Mutations in an antibody Fv designed against a TusA family sulfurtransferase

The target, a sulfurtransferase TusA family protein from Endobacter medicaginis: MQRMDPLLDLTAERCPMTFVRVRLALDSLPAPATLHVRLRDPQAVGNVTRSATALGCTVSAAAPRDDGDAVLTIRKPISSRQTG

The starting heavy and light variable domains: VH: QVQLVQSGAEVKKPGASVKVSCKASGYNFDDSAISWVRQAPGQGIEWMGWIILFSGYKNYAQKVQGRVTMTTDRSTSTAYMDLRSLRSDDTAVYYCARQKMIGGIIWPGDNFMDVWGQGTTVTVSS VL: DVVMTQSPLSLPVTLGQPASISCRSSQSVLYDGRYDLLNWFQQRPGQSPRRLIYKASNRASGVPDRFSGSGSGTDFTLKISRVEAEDVGFYYCMQGNYYPPTFGGGTKVEIK

Folding the sequences together gives this model.
Amino acid sequence: MQRMDPLLDLTAERCPMTFVRVRLALDSLPAPATLHVRLRDPQAVGNVTRSATALGCTVSAAAPRDDGDAVLTIRKPISSRQTG
Amino acid sequence: QVQLVQSGAEVKKPGASVKVSCKASGYNFDDSAISWVRQAPGQGIEWMGWIILFSGYKNYAQKVQGRVTMTTDRSTSTAYMDLRSLRSDDTAVYYCARQKMIGGIIWPGDNFMDVWGQGTTVTVSS
Amino acid sequence: DVVMTQSPLSLPVTLGQPASISCRSSQSVLYDGRYDLLNWFQQRPGQSPRRLIYKASNRASGVPDRFSGSGSGTDFTLKISRVEAEDVGFYYCMQGNYYPPTFGGGTKVEIK
Repeated sequence: MQRMDPLLDLTAERCPMTFVRVRLALDSLPAPATLHVRLRDPQAVGNVTRSATALGCTVSAAAPRDDGDAVLTIRKPISSRQTG
Repeated sequence: QVQLVQSGAEVKKPGASVKVSCKASGYNFDDSAISWVRQAPGQGIEWMGWIILFSGYKNYAQKVQGRVTMTTDRSTSTAYMDLRSLRSDDTAVYYCARQKMIGGIIWPGDNFMDVWGQGTTVTVSS
Repeated sequence: DVVMTQSPLSLPVTLGQPASISCRSSQSVLYDGRYDLLNWFQQRPGQSPRRLIYKASNRASGVPDRFSGSGSGTDFTLKISRVEAEDVGFYYCMQGNYYPPTFGGGTKVEIK
């Protein structure tokens, strides 16, 4: 059963705008939070992962999708008090 | 003022398709998603899916997966729901309802279905 | 799917008296330990639904303060402190924690 977590659809974006939008989204969410990010640009997966990890978040990826899009799950930790 | 205005009532035969429109005004169309729900006569409300207006990303309810297509036209601030292969149990009032996005995020916690269209009656009968 | 069960299905009330509607979910709608993603909608005769309450207890803009929501986890209540004639209609709870969002079967409020 899939939970209705916050979703950010970036399939129309490319680096560097992908991680800019992810950072803005994370800054707008309370802590703790879960954010799903849908990406099409293959380079964006690595860049978003690194950027979110540098902010203190944990990142996991779903199994690859048949359409080539990636979904990352980013978890903003409870101890994070930085807002954007 | 924020409004969602839907297209008029439709009468269809089984096997046909229907396309319902939902025109938005009074707010930035690209900062929202549209949910589609339906209410059969004398029945409760069933969610059919939603579409993010900026990107065109969609999520359909499993029950209608394969028969529904949701689209947008950003130039006219209009969302569409196309339901194919109609059956008599598709007879219902169809509503569009807004989900306001904050910072590009769609989440049903605060602004889910805050504004509703007036409804579109679709009758499927032989 | 999360099943939303409302009671009563029909609620005749005396004008000016309180009304109470129960909603129970088949599993917790508490999001991430912090927010109950439970909504209440009103549908007056011949009208589209209108949002009354979100996150279990927050009144939507323009909703009179005679409407209040309470509860957590799986058990929720909508109260109308003093029923008015304009409150006649159907009331629905909805959970937004799991795909698909699901509605209760509705409660018909009518003046007796």

The site centers on the target's N-terminal loop, Met1 to Pro6, and the strand from Leu7 to Asp9, with a helix bearing Ala25 and a loop bearing Pro32 nearby. Antibody residues are labelled heavy or light and numbered sequentially along each chain. Each trial mutates the running best, initially the starting design, and is compared with it. All structures, and all gains, losses and neutral effects, are computational estimates rather than measurements.

Problem 1. Does heavy Ile52Asp, in CDR-H2, make the antibody a weaker binder?

Solution. Yes, it is predicted to be weaker. The isoleucine grazes target Leu7 and Asp9, and the variant has no reliable pose. Placing one carboxylate near another probably causes repulsion.

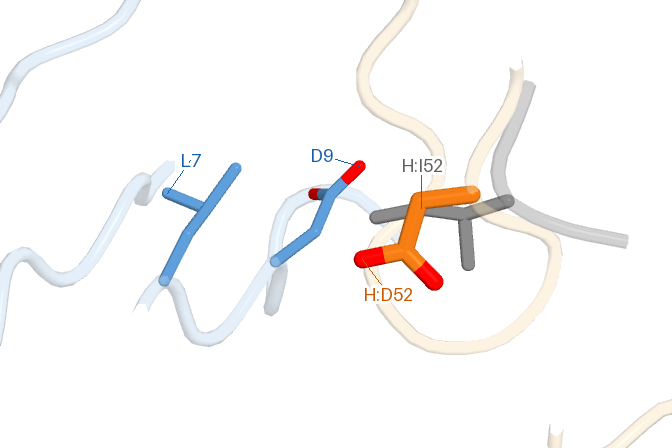
Heavy Ile52Asp, overlaid on the earlier pose, with the old side chain gray, the new one orange and target Leu7 and Asp9 blue. These views use one predicted model apiece and draw its polar contacts as dashes; only those that persist from model to model count as bonds in the text.

Problem 2. Which direction does affinity move with light Gly96Trp, in CDR-L3?

Solution. Downward, by prediction. The glycine lies just within reach of target Met4, and with tryptophan the placement of the antibody becomes uncertain. There may be no room for a bulky indole here.

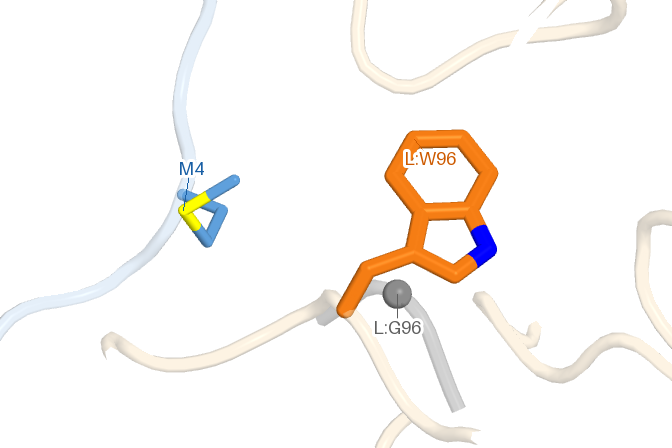
Light Gly96Trp beside target Met4.

Problem 3. How is the thermodynamic favorability of binding affected by light Tyr99Asn, in CDR-L3?

Solution. It is computed to go down. The tyrosine rests against target Gln2, Arg3 and Met4 and shares a backbone hydrogen bond with Gln2. No dependable pose emerges with asparagine, which could keep that bond but likely cannot replace the ring's broad surface.

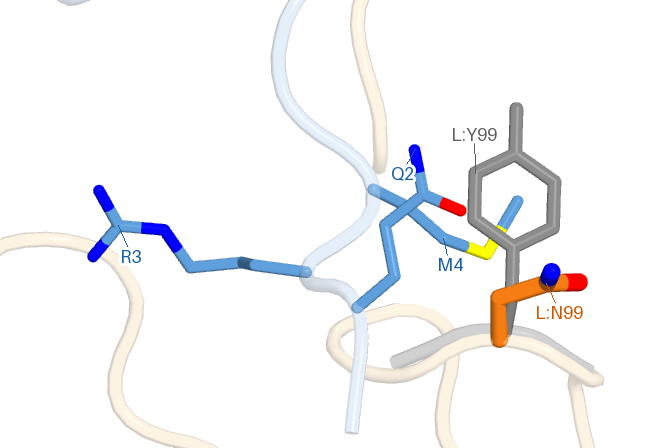
Light Tyr99Asn, overlaid on the earlier pose, with target Gln2, Arg3 and Met4.

Problem 4. Does light Tyr98Pro, in CDR-L3, weaken binding?

Solution. Yes, predicted binding is far weaker. Tyr98 lies against target Met1 and Arg3, while the proline variant cannot be placed with confidence. Proline removes the aromatic ring and may also distort a loop whose neighboring residues bond to the target's backbone.

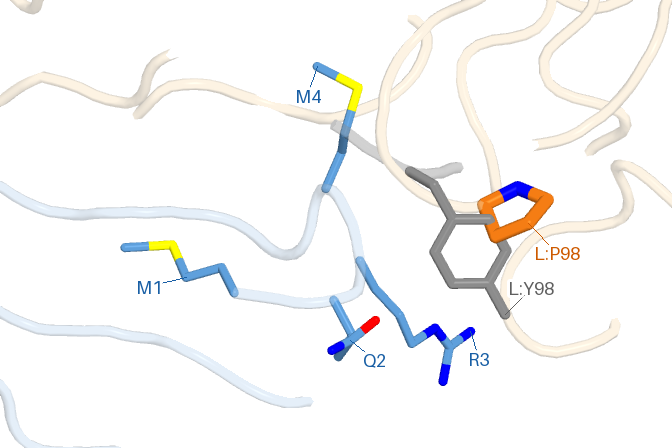
Light Tyr98Pro with target Met1 through Met4.

Problem 5. Which way does affinity move with heavy Gly104Lys, in CDR-H3, together with light Tyr99Pro?

Solution. Downward in the model, with no trustworthy pose. Heavy Gly104 skims target Leu7 and Leu8, an oily setting for a long, charged lysine. Proline at light 99 gives up the ring and the backbone NH, plausibly disturbing the bond to target Gln2. Either mutation, or both, could be responsible.

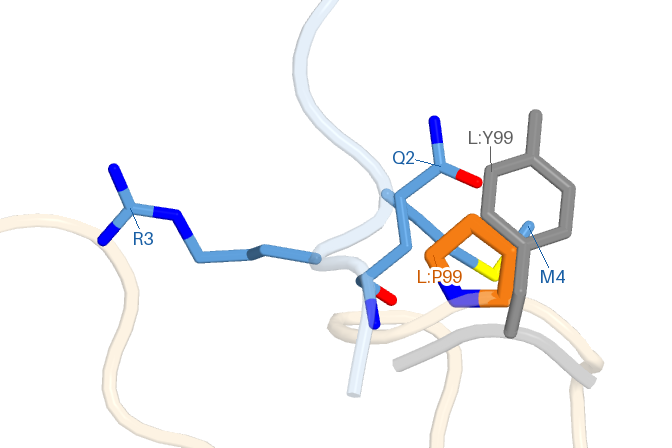
Light Tyr99Pro, overlaid on the earlier pose, with target Gln2, Arg3 and Met4.

Problem 6. How does heavy Gln99Ile, in CDR-H3, affect the favorability of binding?

Solution. It is predicted to go up, and this variant becomes the running best. Neither residue touches the target consistently, and light Tyr99 even loses its packing against target Arg3, so the contacts do not explain the gain. Isoleucine might help by supporting the base of the loop.

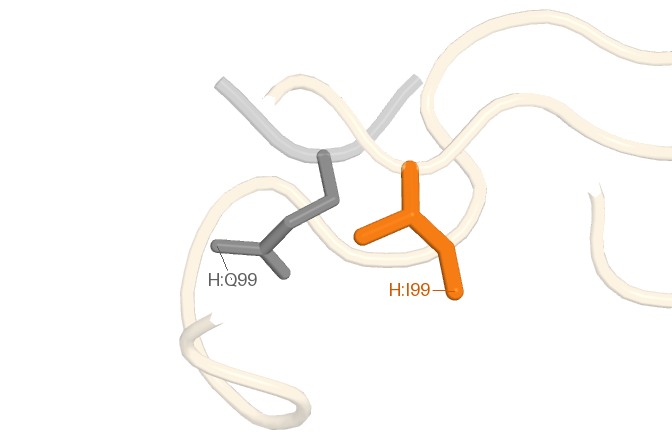
Heavy Gln99Ile, with no target residue near enough to draw.

Problem 7. Does heavy Ile52Glu make the antibody a weaker binder?

Solution. Yes, computed binding is weaker. Ile52 now packs against target Asp9, and glutamate leaves the pose unresolved. Acids of both lengths lose ground here, which suggests that negative charge, or the loss of nonpolar packing, is the trouble.

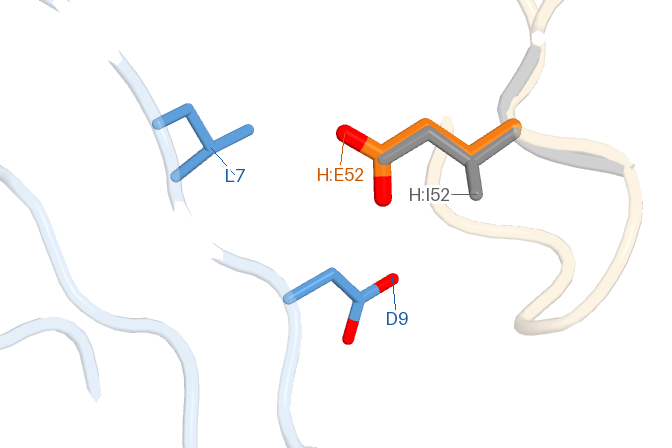
Heavy Ile52Glu, overlaid on the earlier pose, with target Leu7 and Asp9.

Problem 8. Which direction does affinity move with heavy Ser55Ala, in CDR-H2?

Solution. The predicted move is downward. The serine hydrogen bonds to target Asp9, and the alanine variant finds no convincing pose. Only a hydroxyl is removed, so that bond appears to matter.

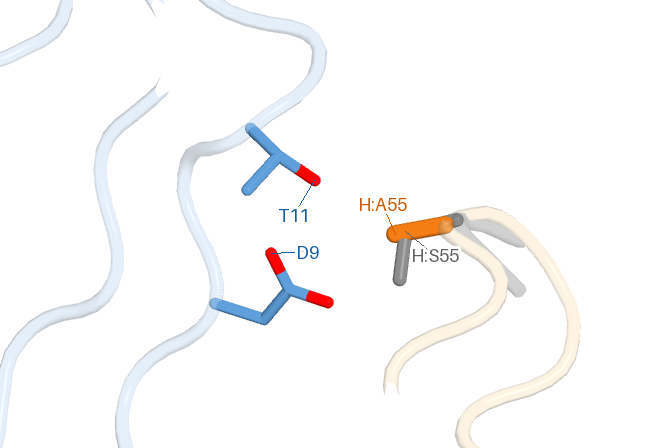
Heavy Ser55Ala, overlaid on the earlier pose, with target Asp9 and Thr11.

Problem 9. How is the favorability of binding affected by heavy Ile105Lys, in CDR-H3?

Solution. It goes down in the calculation. Isoleucine nestles against target Pro6, Leu8 and Ala25, whereas lysine only brushes Leu7 and Leu8, and the pose shifts. Heavy Asp31 gains a salt bridge to target Arg38, and heavy Ile52 and Phe54 pick up target Leu7. However, heavy Ser55, Phe54 and Tyr57 lose target Asp9, Ala12 and Leu7, respectively. The nonpolar patch seems to suit a charged group poorly.

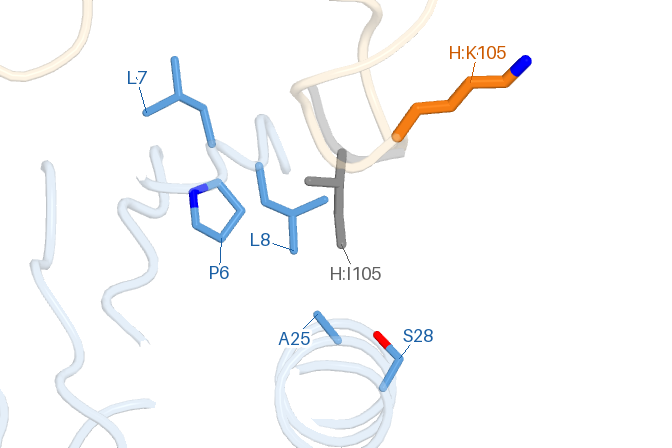
Heavy Ile105Lys with target Pro6, Leu7, Leu8, Ala25 and Ser28.

Problem 10. Does light Gln27Thr, in CDR-L1, weaken binding?

Solution. No, predicted binding is essentially unchanged, and the running best keeps glutamine. Both side chains pack against target Met1, so this contact apparently needs neither glutamine's length nor its amide.

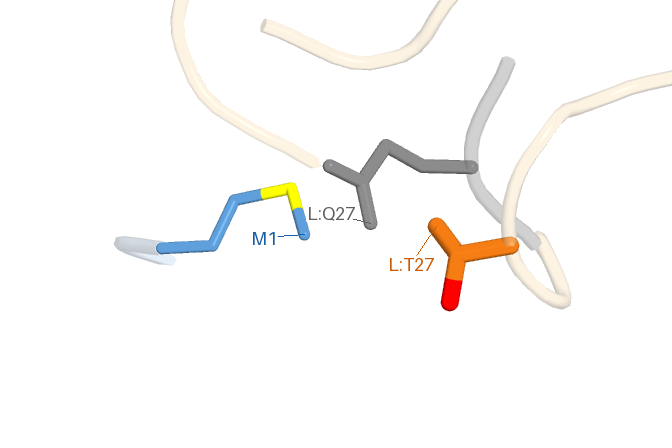
Light Gln27Thr beside target Met1.

Problem 11. Which way does affinity move with light Tyr98Gly?

Solution. Downward, according to the model. The ring's packing against target Met1 and Arg3 gives way to faint contact with Gln2 and Met4. Light Val2 also loses target Met1, and light Arg34 loses its hydrogen bond to the backbone of target Pro32. Together with the proline result, this suggests that the ring itself contributes.

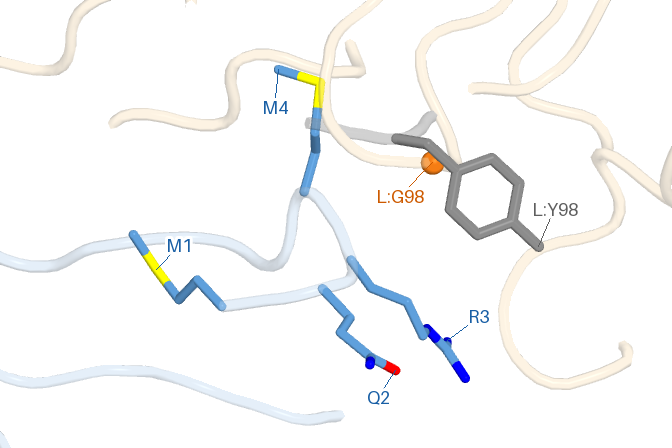
Light Tyr98Gly with target Met1 through Met4.

Problem 12. How does heavy Ser55Asp affect the favorability of binding?

Solution. It is predicted to fall sharply, and no reliable pose remains. The hydrogen bond donor facing target Asp9 is replaced by a like charge. Repulsion on top of a lost bond would explain a steeper drop than with alanine.

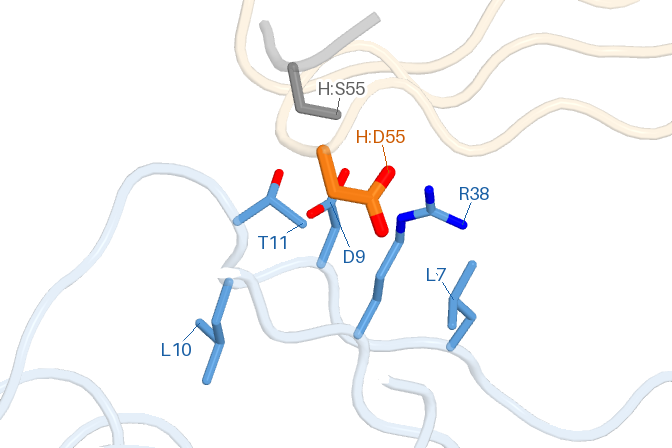
Heavy Ser55Asp, overlaid on the earlier pose, with target Leu7, Asp9, Leu10, Thr11 and Arg38.

Problem 13. Does heavy Ile106Leu, in CDR-H3, make the antibody a weaker binder?

Solution. No, it is predicted to be a far stronger one, and it becomes the running best. Both residues make the same backbone hydrogen bond with target Leu7. Heavy Phe54 gains packing against target Asp9, while heavy Trp107 trades target Leu29 for Asp5 and a hydrogen bond to the Met4 backbone. Moving the side chain's branch away from the main chain may let the loop settle better.

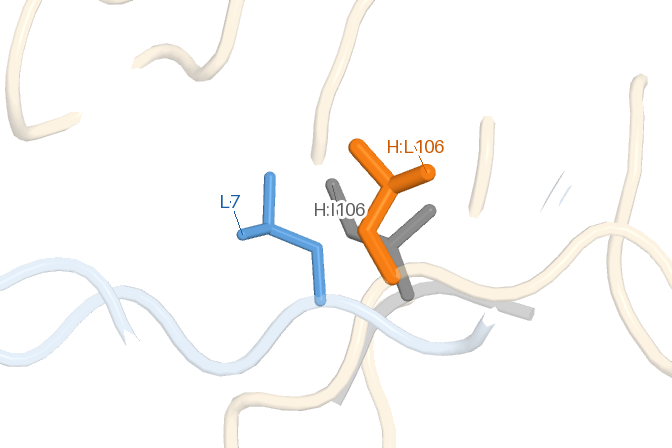
Heavy Ile106Leu beside target Leu7.

Problem 14. Which direction does affinity move with heavy Tyr57Phe, in CDR-H2, together with light Asn97Leu, in CDR-L3?

Solution. Predicted affinity stays about where it is, and neither mutation is kept. Phenylalanine retains the tyrosine's packing against target Leu7 and Arg38 and adds Arg65. Leucine preserves the backbone bond to target Met4 and adds packing against Arg3. Elsewhere, heavy Leu106 gains packing on target Leu7 and light Tyr31 loses it on target Asp5. Both mutations may be harmless, or their effects may cancel.

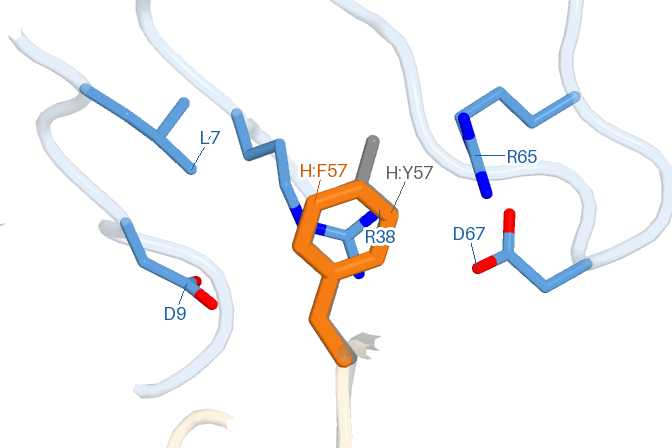
Heavy Tyr57Phe with target Leu7, Asp9, Arg38, Arg65 and Asp67.

Problem 15. How is the favorability of binding affected by heavy Phe54Lys, in CDR-H2?

Solution. By computation it is largely unaffected, so phenylalanine stays. Packing against target Asp9 and Ala12 is exchanged for a salt bridge with target Glu13, seemingly an even trade.

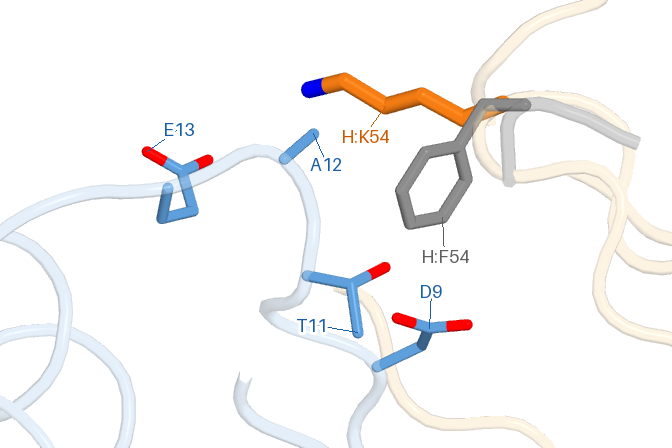
Heavy Phe54Lys with target Asp9, Thr11, Ala12 and Glu13.

Problem 16. Does heavy Gly103Leu, in CDR-H3, together with light Asp32Asn, in CDR-L1, weaken binding?

Solution. No, predicted binding is stronger, and both mutations are kept. The glycine's backbone hydrogen bond to target Arg21 gives way to slight leucine contacts with target Leu8, Arg21, Leu24 and Ser28. Asparagine replaces a salt bridge to target Arg3 with hydrogen bonds to Arg3 and the Pro32 backbone, which an amide able to both donate and accept can manage. Light Arg34 loses its own bond to that backbone, heavy Ile52 loses target Asp9, and heavy Trp107 moves from target Asp5 back to Leu29. Neither mutation is tested alone, so the credit cannot be divided.

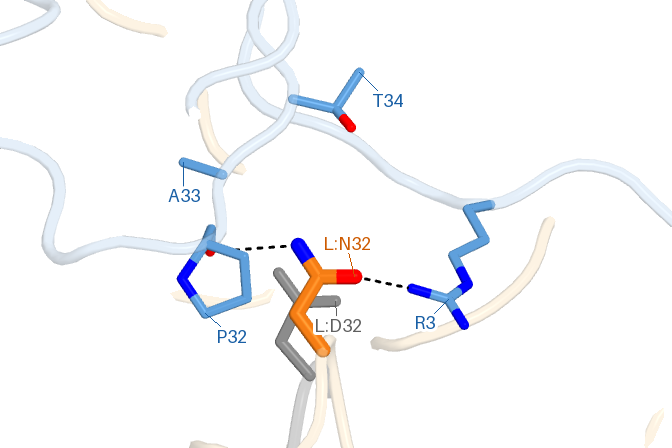
Light Asp32Asn with target Arg3, Pro32, Ala33 and Thr34.

The overall best carries heavy Gln99Ile, Gly103Leu and Ile106Leu with light Asp32Asn. Its interface is modelled with confidence, and it is predicted to bind far better than the starting design.

Its sequences: VH: QVQLVQSGAEVKKPGASVKVSCKASGYNFDDSAISWVRQAPGQGIEWMGWIILFSGYKNYAQKVQGRVTMTTDRSTSTAYMDLRSLRSDDTAVYYCARIKMILGILWPGDNFMDVWGQGTTVTVSS VL: DVVMTQSPLSLPVTLGQPASISCRSSQSVLYNGRYDLLNWFQQRPGQSPRRLIYKASNRASGVPDRFSGSGSGTDFTLKISRVEAEDVGFYYCMQGNYYPPTFGGGTKVEIK

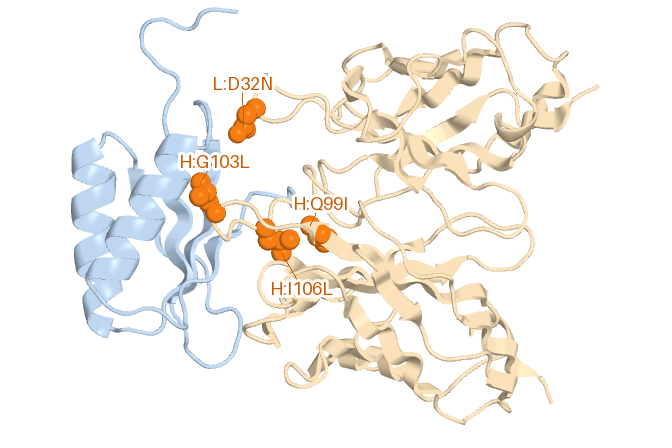
The final complex, with the target pale blue, the antibody pale orange and the mutated side chains as orange spheres.

The predictions favor a binder that follows the target's N-terminal segment, with backbone hydrogen bonds from light 99 to Gln2, light 97 to Met4 and heavy 106 to Leu7. They favor tyrosines at light 98 and 99 covering target Met1 through Met4, and glycine over tryptophan at light 96. On the heavy chain, they favor nonpolar isoleucine at 105 against target Pro6 and Ala25, leucine at 106, and isoleucine at 99, away from the target. Beside target Asp9, they prefer a small hydrogen bond donor, serine, at heavy 55 and isoleucine at heavy 52. Heavy Leu103 and light Asn32 are supported only as a pair, while light 27 and heavy 54 tolerate the alternatives tried.

The predictions argue against acids near target Asp9, lysine at heavy 105, and replacing the CDR-L3 tyrosines with small residues or proline.